# Side-chain changes in a minibinder against KaiB

The target was the circadian clock protein KaiB from *Persicimonas caeni*.

Target sequence: MSVNVNSASDVSTSSKNLHVAGDTPAGTRPMNKPSDQTLQLRLYVAPNSRASTLARRNLETALDILQPHEADVEVVDVTEHPRRAARDGALVTPLLVRVQPEPRRKVGGTLEDQKSLLAVLSGLS

Starting binder: MSEEKKKLIELLDKAFKQFERNGGEVDLDDEEEKILGRLAEKFPELYIEYLRRVEEYLEEVRQ

In silico complex, binder last:
């Protein structure tokens, strides 16, 4: 629900009237599909953090390799949104949370282990 | 002074000790994580201070 709230902008998915609860292509699926290729991620970061910068770059690289058909990736600054970070159990930063596919996964640190990261992003872990 | 604030400090302390001991992983059980999350929402300043401690530790280890 909150991921589809009136965020600063409608995503350019062009499905603006498709989902009443908001229009985030990765956060809301119209129905139960056999494919679990929808990827919903949140990366919690700290400002001026070298570890957070590395995690962002490593995540971007992994997504370029994976080329997911549908992905919702949100980078959240914990100092600007501490309650969101707390709600997601961000006890370290950087922290990657895979909200979908289920089950939820958390990966802390700089995400430097590319093979493990790709396994998480592809749903194999 | 509040009991909730004291509980949050206790859980954050536990989390930080695990973070140090486990090479950057925190292993609270599901119930502890839920309680911590709810209390951190109520007292975000304590939670942000905790995250700063985590960042300071990471900076120190990298040196």
């Amino acid at each position: 629900m909150s991921v589809n709230v009136n965020s600063a902008s409608d995503v350019s998915t062009s499905s603006k009237n498709l989902h009443v609860a908001g229009d985030t292509p990765a956060g809301t699926r119209p129905m139960n599909k056999p494919s679990d290729q929808t990827l919903q991620l949140r990366l919690y970061v700290a400002p001026n953090s070298r570890a957070s910068t590395l995690a962002r770059r490593n995540l971007e690289t992994a997504l370029d390799i994976l080329q997911p058909h549908e992905a919702d990736v949100e980078v959240v600054d914990v100092t600007e949104h501490p309650r969101r970070a707390a709600r997601d159990g961000a006890l370290v930063t950087p922290l990657l949370v895979r909200v979908q596919p289920e089950p939820r996964r958390k990966v802390g640190g700089t995400l430097e282990d590319q093979k493990s990261l790709l396994a998480v992003l592809s749903g194999l872990s | 002074m509040s009991e909730e604030k004291k509980k949050l400090i206790e859980l954050l302390d536990k989390a930080f000790k695990q973070f140090e001991r486990n090479g950057g992983e925190v292993d609270l059980d599901d119930e502890e994580e839920k309680i911590l999350g709810r209390l951190a929402e109520k007292f975000p300043e304590l939670y942000i201070e905790y995250l700063r401690r985590v960042e300071e530790y990471l900076e120190e280890v990298r040196q």

All structures and binding outcomes here were computed, and none was confirmed by measurement.

## 1. Ile48Gly and Leu51Lys

Compared with the parent sequence, the binder carrying Ile48Gly and Leu51Lys showed a large loss of predicted affinity. In the binder's third helix, Ile48 had packed against target Pro82 and Leu51 against target Val78. The mutant could not be docked reliably. Removing one hydrophobic side chain and charging the other probably spoiled this patch, though either could have been responsible.

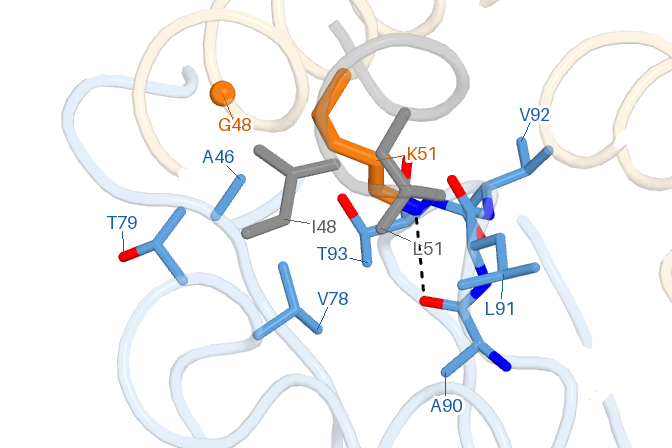
Leu51Lys and Ile48Gly near target Val78, Thr79 and Leu91, with old side chains gray, new ones orange and target residues blue. Throughout, dashed lines are the polar contacts of just the one model drawn; the text goes by what most predictions agree on, which may be fewer bonds.

## 2. Pro44Tyr and Leu51Tyr

Pro44Tyr and Leu51Tyr, placed in the parent sequence, shifted predicted binding sharply for the worse. Binder Pro44, at the start of helix 3, had rested on target Pro82 and Arg83. No dependable complex emerged, perhaps because tyrosine was too bulky there or beside target Val78.

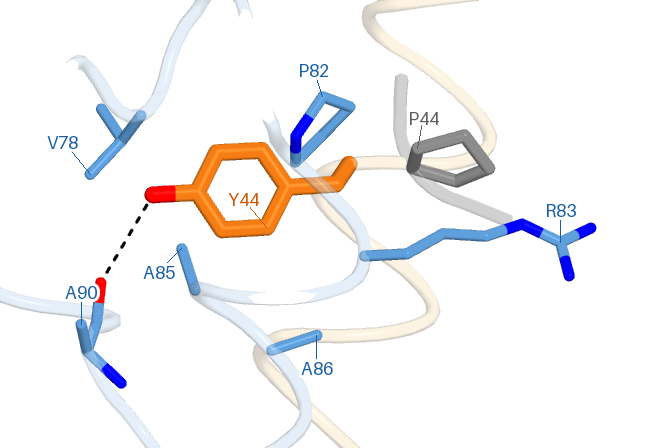
Pro44Tyr near target Pro82 and Arg83.

## 3. Phe19Glu and Glu41Trp

The modelled interaction of the Phe19Glu and Glu41Trp mutant was far weaker than the parent's. Phe19, in helix 1, had covered target Val92. Glu41, in helix 2, had packed on target Arg83 and Arg87, with a backbone hydrogen bond to the former and a salt bridge to the latter. The new binding mode was uncertain, but glutamate is a poor partner for valine, and tryptophan cannot pair charges with arginine.

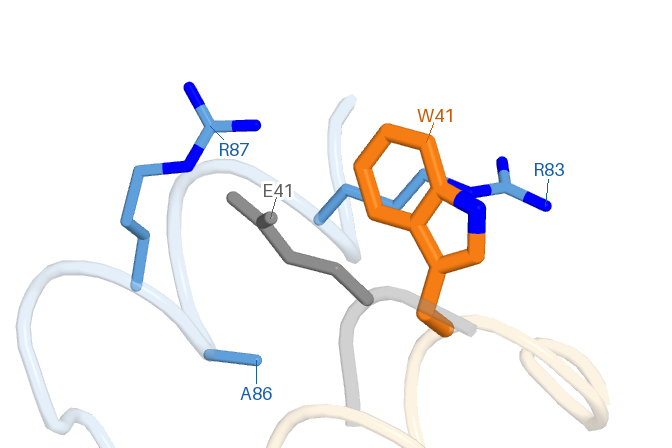
Glu41Trp near target Arg83, Ala86 and Arg87.

## 4. Leu28Ile

Compared with the parent sequence, the Leu28Ile binder showed essentially no change in predicted affinity. Both isomers packed against target Leu91 from a binder loop, so the exact branching seemed unimportant. Binder Pro44 lost its contact with target Arg83 without evident cost. Leucine stayed.

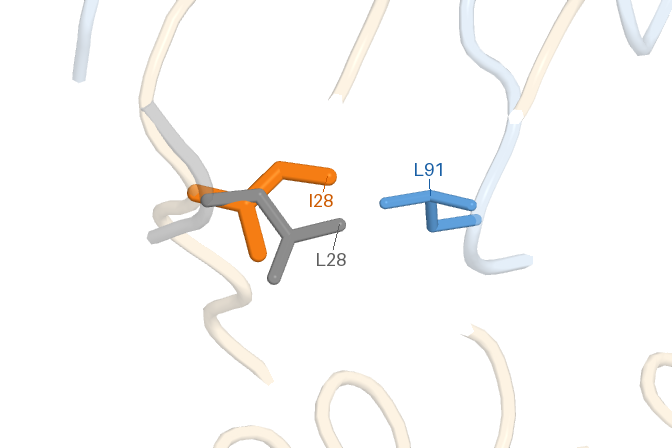
Leu28Ile beside target Leu91, with the old binder overlaid on the new pose.

## 5. Tyr50Asn and Arg62Met

Tyr50Asn and Arg62Met together shifted computed binding unfavorably. Tyr50, in helix 3, had packed on target Leu91 and hydrogen-bonded to its backbone, while Arg62, in the binder's tail, had sat near the like-charged target Arg50. The mutant had no trustworthy pose. Losing the tyrosine may have outweighed any relief of repulsion.

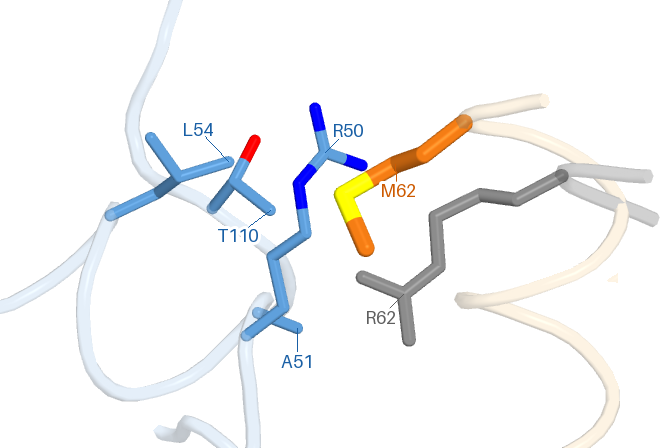
Arg62Met near target Arg50 and Ala51.

## 6. Glu33Gln and Leu58Lys

The interaction made by the Glu33Gln and Leu58Lys mutant was predicted to gain strength over the parent sequence. Leu58, late in helix 3, had only grazed target Thr93, whereas lysine hydrogen-bonded to its backbone. In helix 2, Gln33 gave up the salt bridge to target Lys106 and found no lasting partner. The new hydrogen bond was the likelier benefit, although it was not tested alone. Both changes were carried forward.

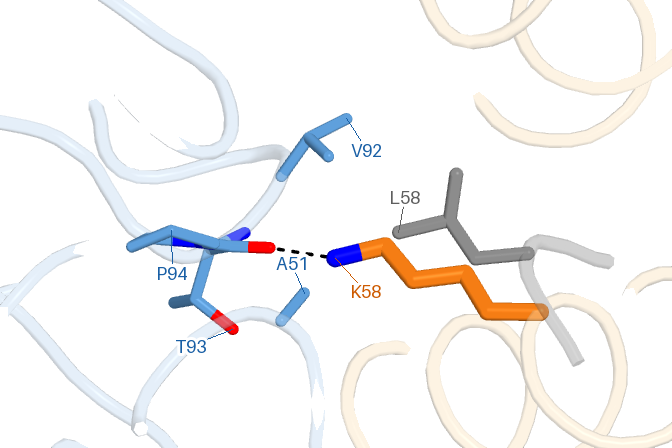
Leu58Lys near target Val92, Thr93 and Pro94.

## 7. Lys58Phe

Against this new parent sequence, the Lys58Phe binder showed a large drop in predicted affinity. The ring packed on target Pro94 and Gly109, but the hydrogen bond to target Thr93 disappeared and the binder shifted. Binder Val54 now touched target Val92, and binder Arg62 formed a salt bridge with target Glu112. These additions apparently could not replace the polar anchor and original fit.

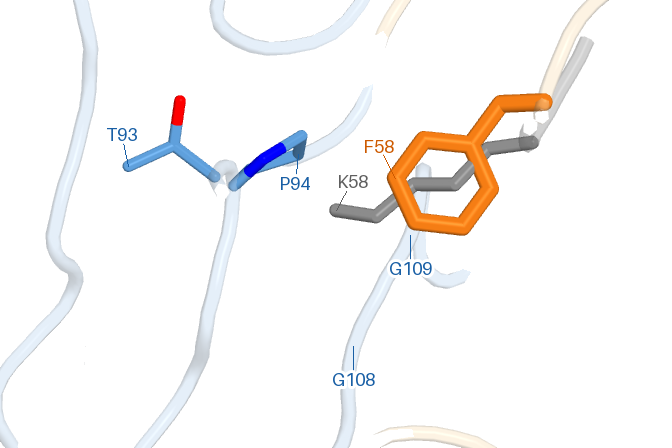
Lys58Phe near target Thr93, Pro94 and Gly109, with the old binder overlaid on the new pose.

## 8. Ile48Val

Ile48Val, placed in the parent sequence, moved predicted binding in a favorable direction. Valine packed on target Pro82 just as isoleucine had, so the contacts did not explain the gain. A slightly smaller hydrophobic group may simply have fitted more comfortably. Val48 was kept.

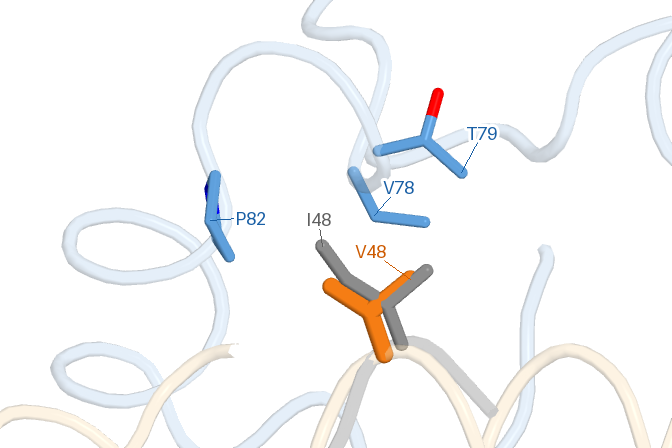
Ile48Val near target Val78, Thr79 and Pro82.

## 9. Glu41Trp and Val48Met

The modelled interaction of the Glu41Trp and Val48Met mutant lost a great deal of strength against the parent sequence. Trp41 preserved the packing and backbone hydrogen bond with target Arg83 but lost all contact with target Arg87, including the salt bridge. Met48 reached target Thr79 as well as Pro82, while binder Tyr47 lost its hydrogen bond to the backbone of target Ala85. Either the missing charge or crowding by methionine could have done the damage.

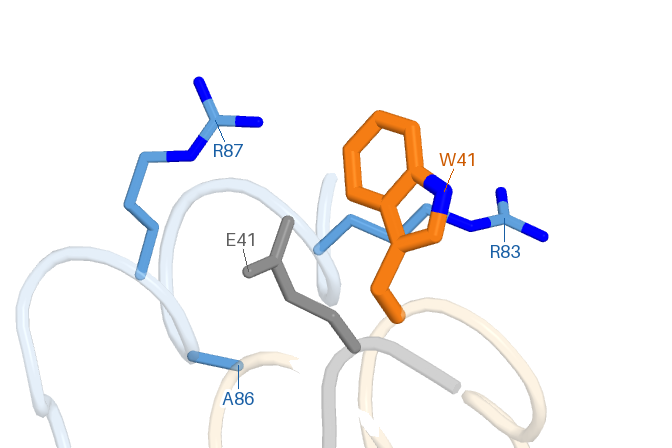
Glu41Trp beside target Arg83, Ala86 and Arg87.

## 10. Ala40Leu and Arg62Gln

Relative to the parent sequence, the binder carrying Ala40Leu and Arg62Gln showed much lower predicted affinity and could not be placed with confidence. Ala40, in helix 2, had just brushed target Ala86, perhaps leaving no room for leucine. Glutamine removed the positive charge near target Arg50, but its own effect could not be separated.

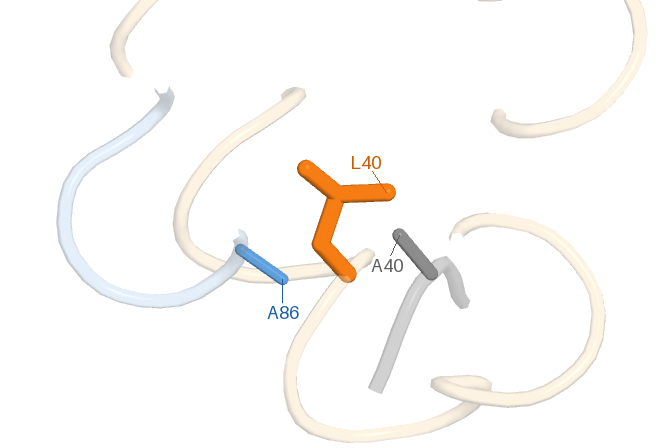
Ala40Leu near target Ala86.

## 11. Gly37Val and Pro44Trp

Gly37Val and Pro44Trp, added to the parent sequence, shifted computed binding strongly for the worse. Gly37, in helix 2, had scarcely met target Ala86, while valine packed on target Arg87. Trp44 retained proline's contacts with target Pro82 and Arg83. However, binder Glu41 lost its backbone hydrogen bond to Arg83, suggesting that the added bulk pried the helices apart.

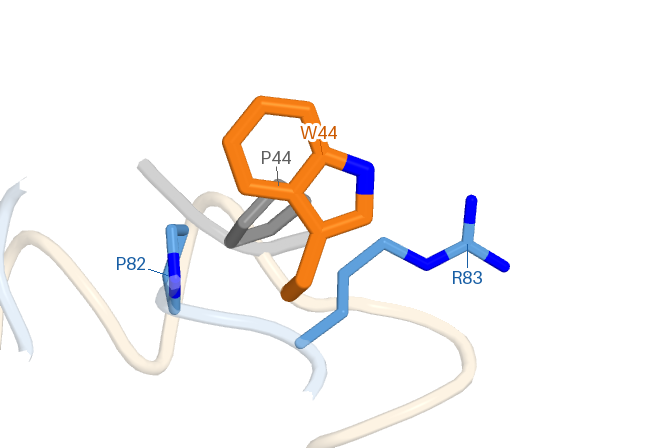
Pro44Trp beside target Pro82 and Arg83.

## 12. Glu55Gln

The interaction made by the Glu55Gln mutant was predicted to be much weaker than the parent's. Glu55, in helix 3, had packed on target Ala46 and hydrogen-bonded to target Thr93. Glutamine held neither contact steadily. Since the two residues are nearly the same shape, the carboxylate, a stronger hydrogen-bond acceptor, was probably what mattered.

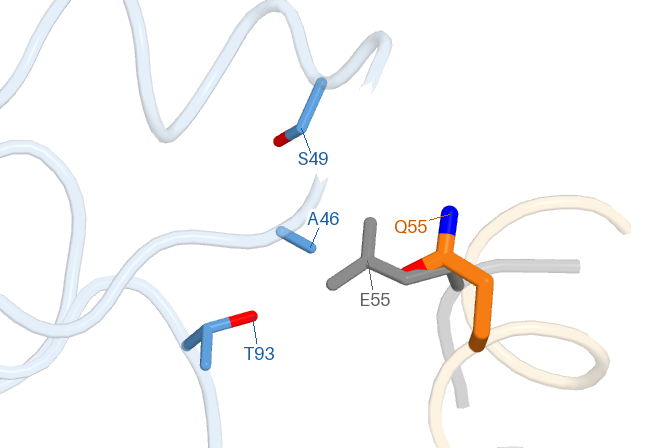
Glu55Gln near target Ala46, Ser49 and Thr93.

## 13. Tyr50Arg

Compared with the parent sequence, the Tyr50Arg binder showed a large loss of computed affinity. Arginine reproduced neither the packing nor the backbone hydrogen bond with target Leu91. The binder moved, bringing its Phe16 onto target Val92 and Phe19 onto target Gly108. Meanwhile, binder Pro44, Tyr47 and Val48 lost contacts with target Arg83, Ala85 and Pro82, respectively. The tyrosine therefore seemed to hold helix 3 in position.

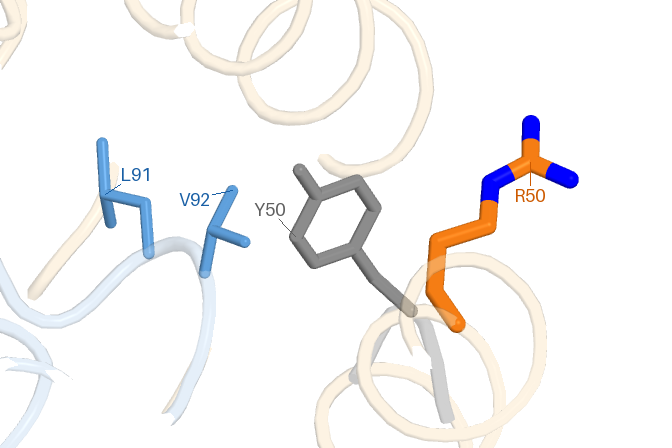
Tyr50Arg near target Leu91 and Val92.

## 14. Glu55Met

Glu55Met, placed in the parent sequence, shifted predicted binding heavily for the worse. Methionine kept the packing on target Ala46 but lost the hydrogen bond to target Thr93, and binder Pro44 slipped off target Pro82. Together with the glutamine mutant, this suggested that filling the space was no substitute for the carboxylate.

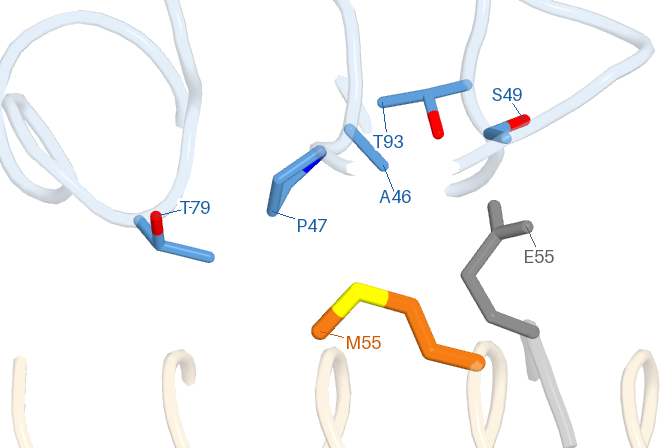
Glu55Met near target Ala46, Ser49 and Thr93.

## 15. Gly37Ala and Lys58Asn

The modelled interaction of the Gly37Ala and Lys58Asn mutant gained strength over the parent sequence. Ala37, like glycine, only skimmed target Ala86, and Asn58 kept the hydrogen bond to the backbone of target Thr93. Binder Glu55 gained packing on target Ser49, and binder Glu59 gained a hydrogen bond to the backbone of target Arg50. Alanine may have steadied helix 2, or the shorter asparagine may have let helix 3 settle closer. Both changes were carried forward.

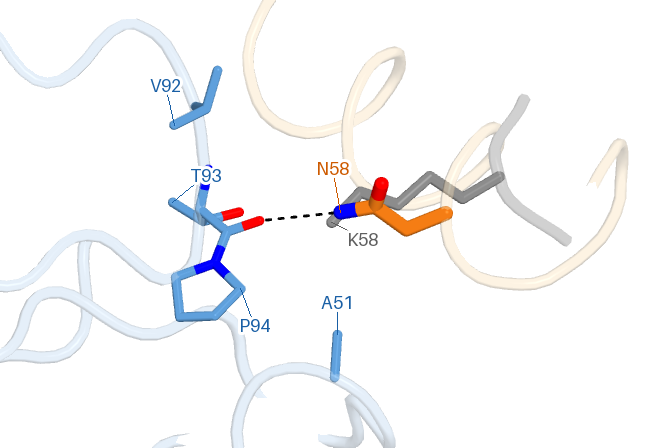
Lys58Asn near target Ala51, Thr93 and Pro94.

## 16. Leu28Ile

In comparison to the updated parent sequence, the Leu28Ile binder showed about the same predicted affinity. Either side chain now made only glancing contact with target Leu91, consistent with a peripheral role. Leucine was retained.

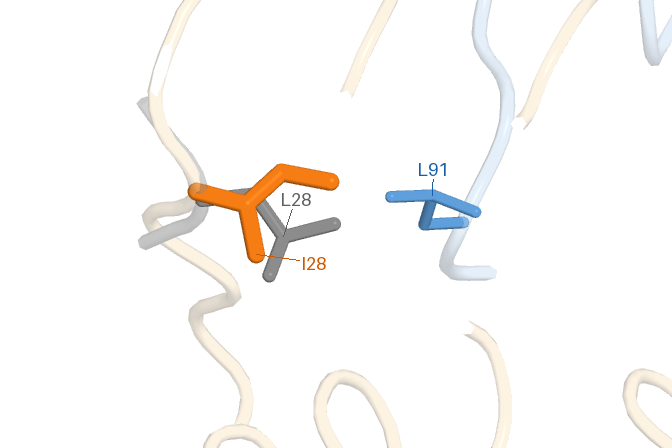
Leu28Ile near target Leu91.

## The final design

The best design was mutant 15, which differed from the start by Glu33Gln, Gly37Ala, Ile48Val and Leu58Asn. It was predicted to bind far better than the starting binder, with a confidently modelled interface.

Final binder: MSEEKKKLIELLDKAFKQFERNGGEVDLDDEEQKILARLAEKFPELYVEYLRRVEEYNEEVRQ

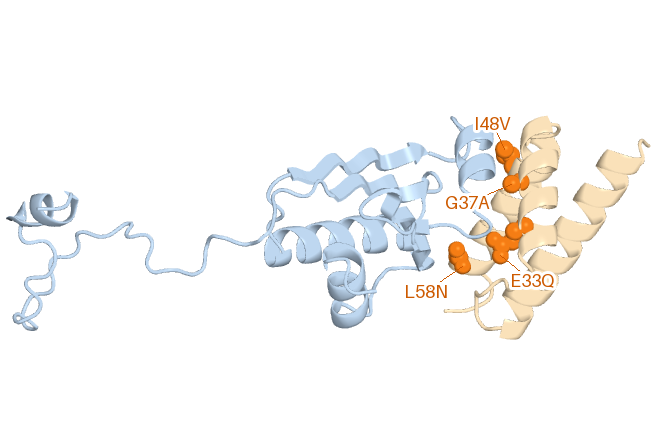
The final complex, with the target pale blue, the binder pale orange and side chains that differ from the start as orange spheres.

## What the predictions favor against KaiB

Helix 3 carried most of the interface. The predictions favored tyrosine at binder position 50, pairing a ring on target Leu91 with a hydrogen bond to its backbone. They also favored glutamate at 55, which ended up hydrogen-bonded to target Ser49, and a hydrogen-bond donor at 58 for the backbone of target Thr93. Binder Tyr47, never varied, hydrogen-bonded to the backbones of target Ala85, Ala86 and Ala90.

Compact hydrophobic residues suited target Pro82 and Val78: valine at binder position 48 and, on less direct evidence, Pro44 and Leu51. The best design also kept Phe19 on target Val92, Val26 and Leu36 on target Leu91, and Glu41 paired with target Arg87. The salt bridge to target Lys106 appeared dispensable.

The clearest things to avoid were arginine at binder position 50, a neutral residue at 55 and an aromatic ring at 58. Bulk at 37, 40, 41 or 44 also looked unfavorable, although those changes were only tested in pairs.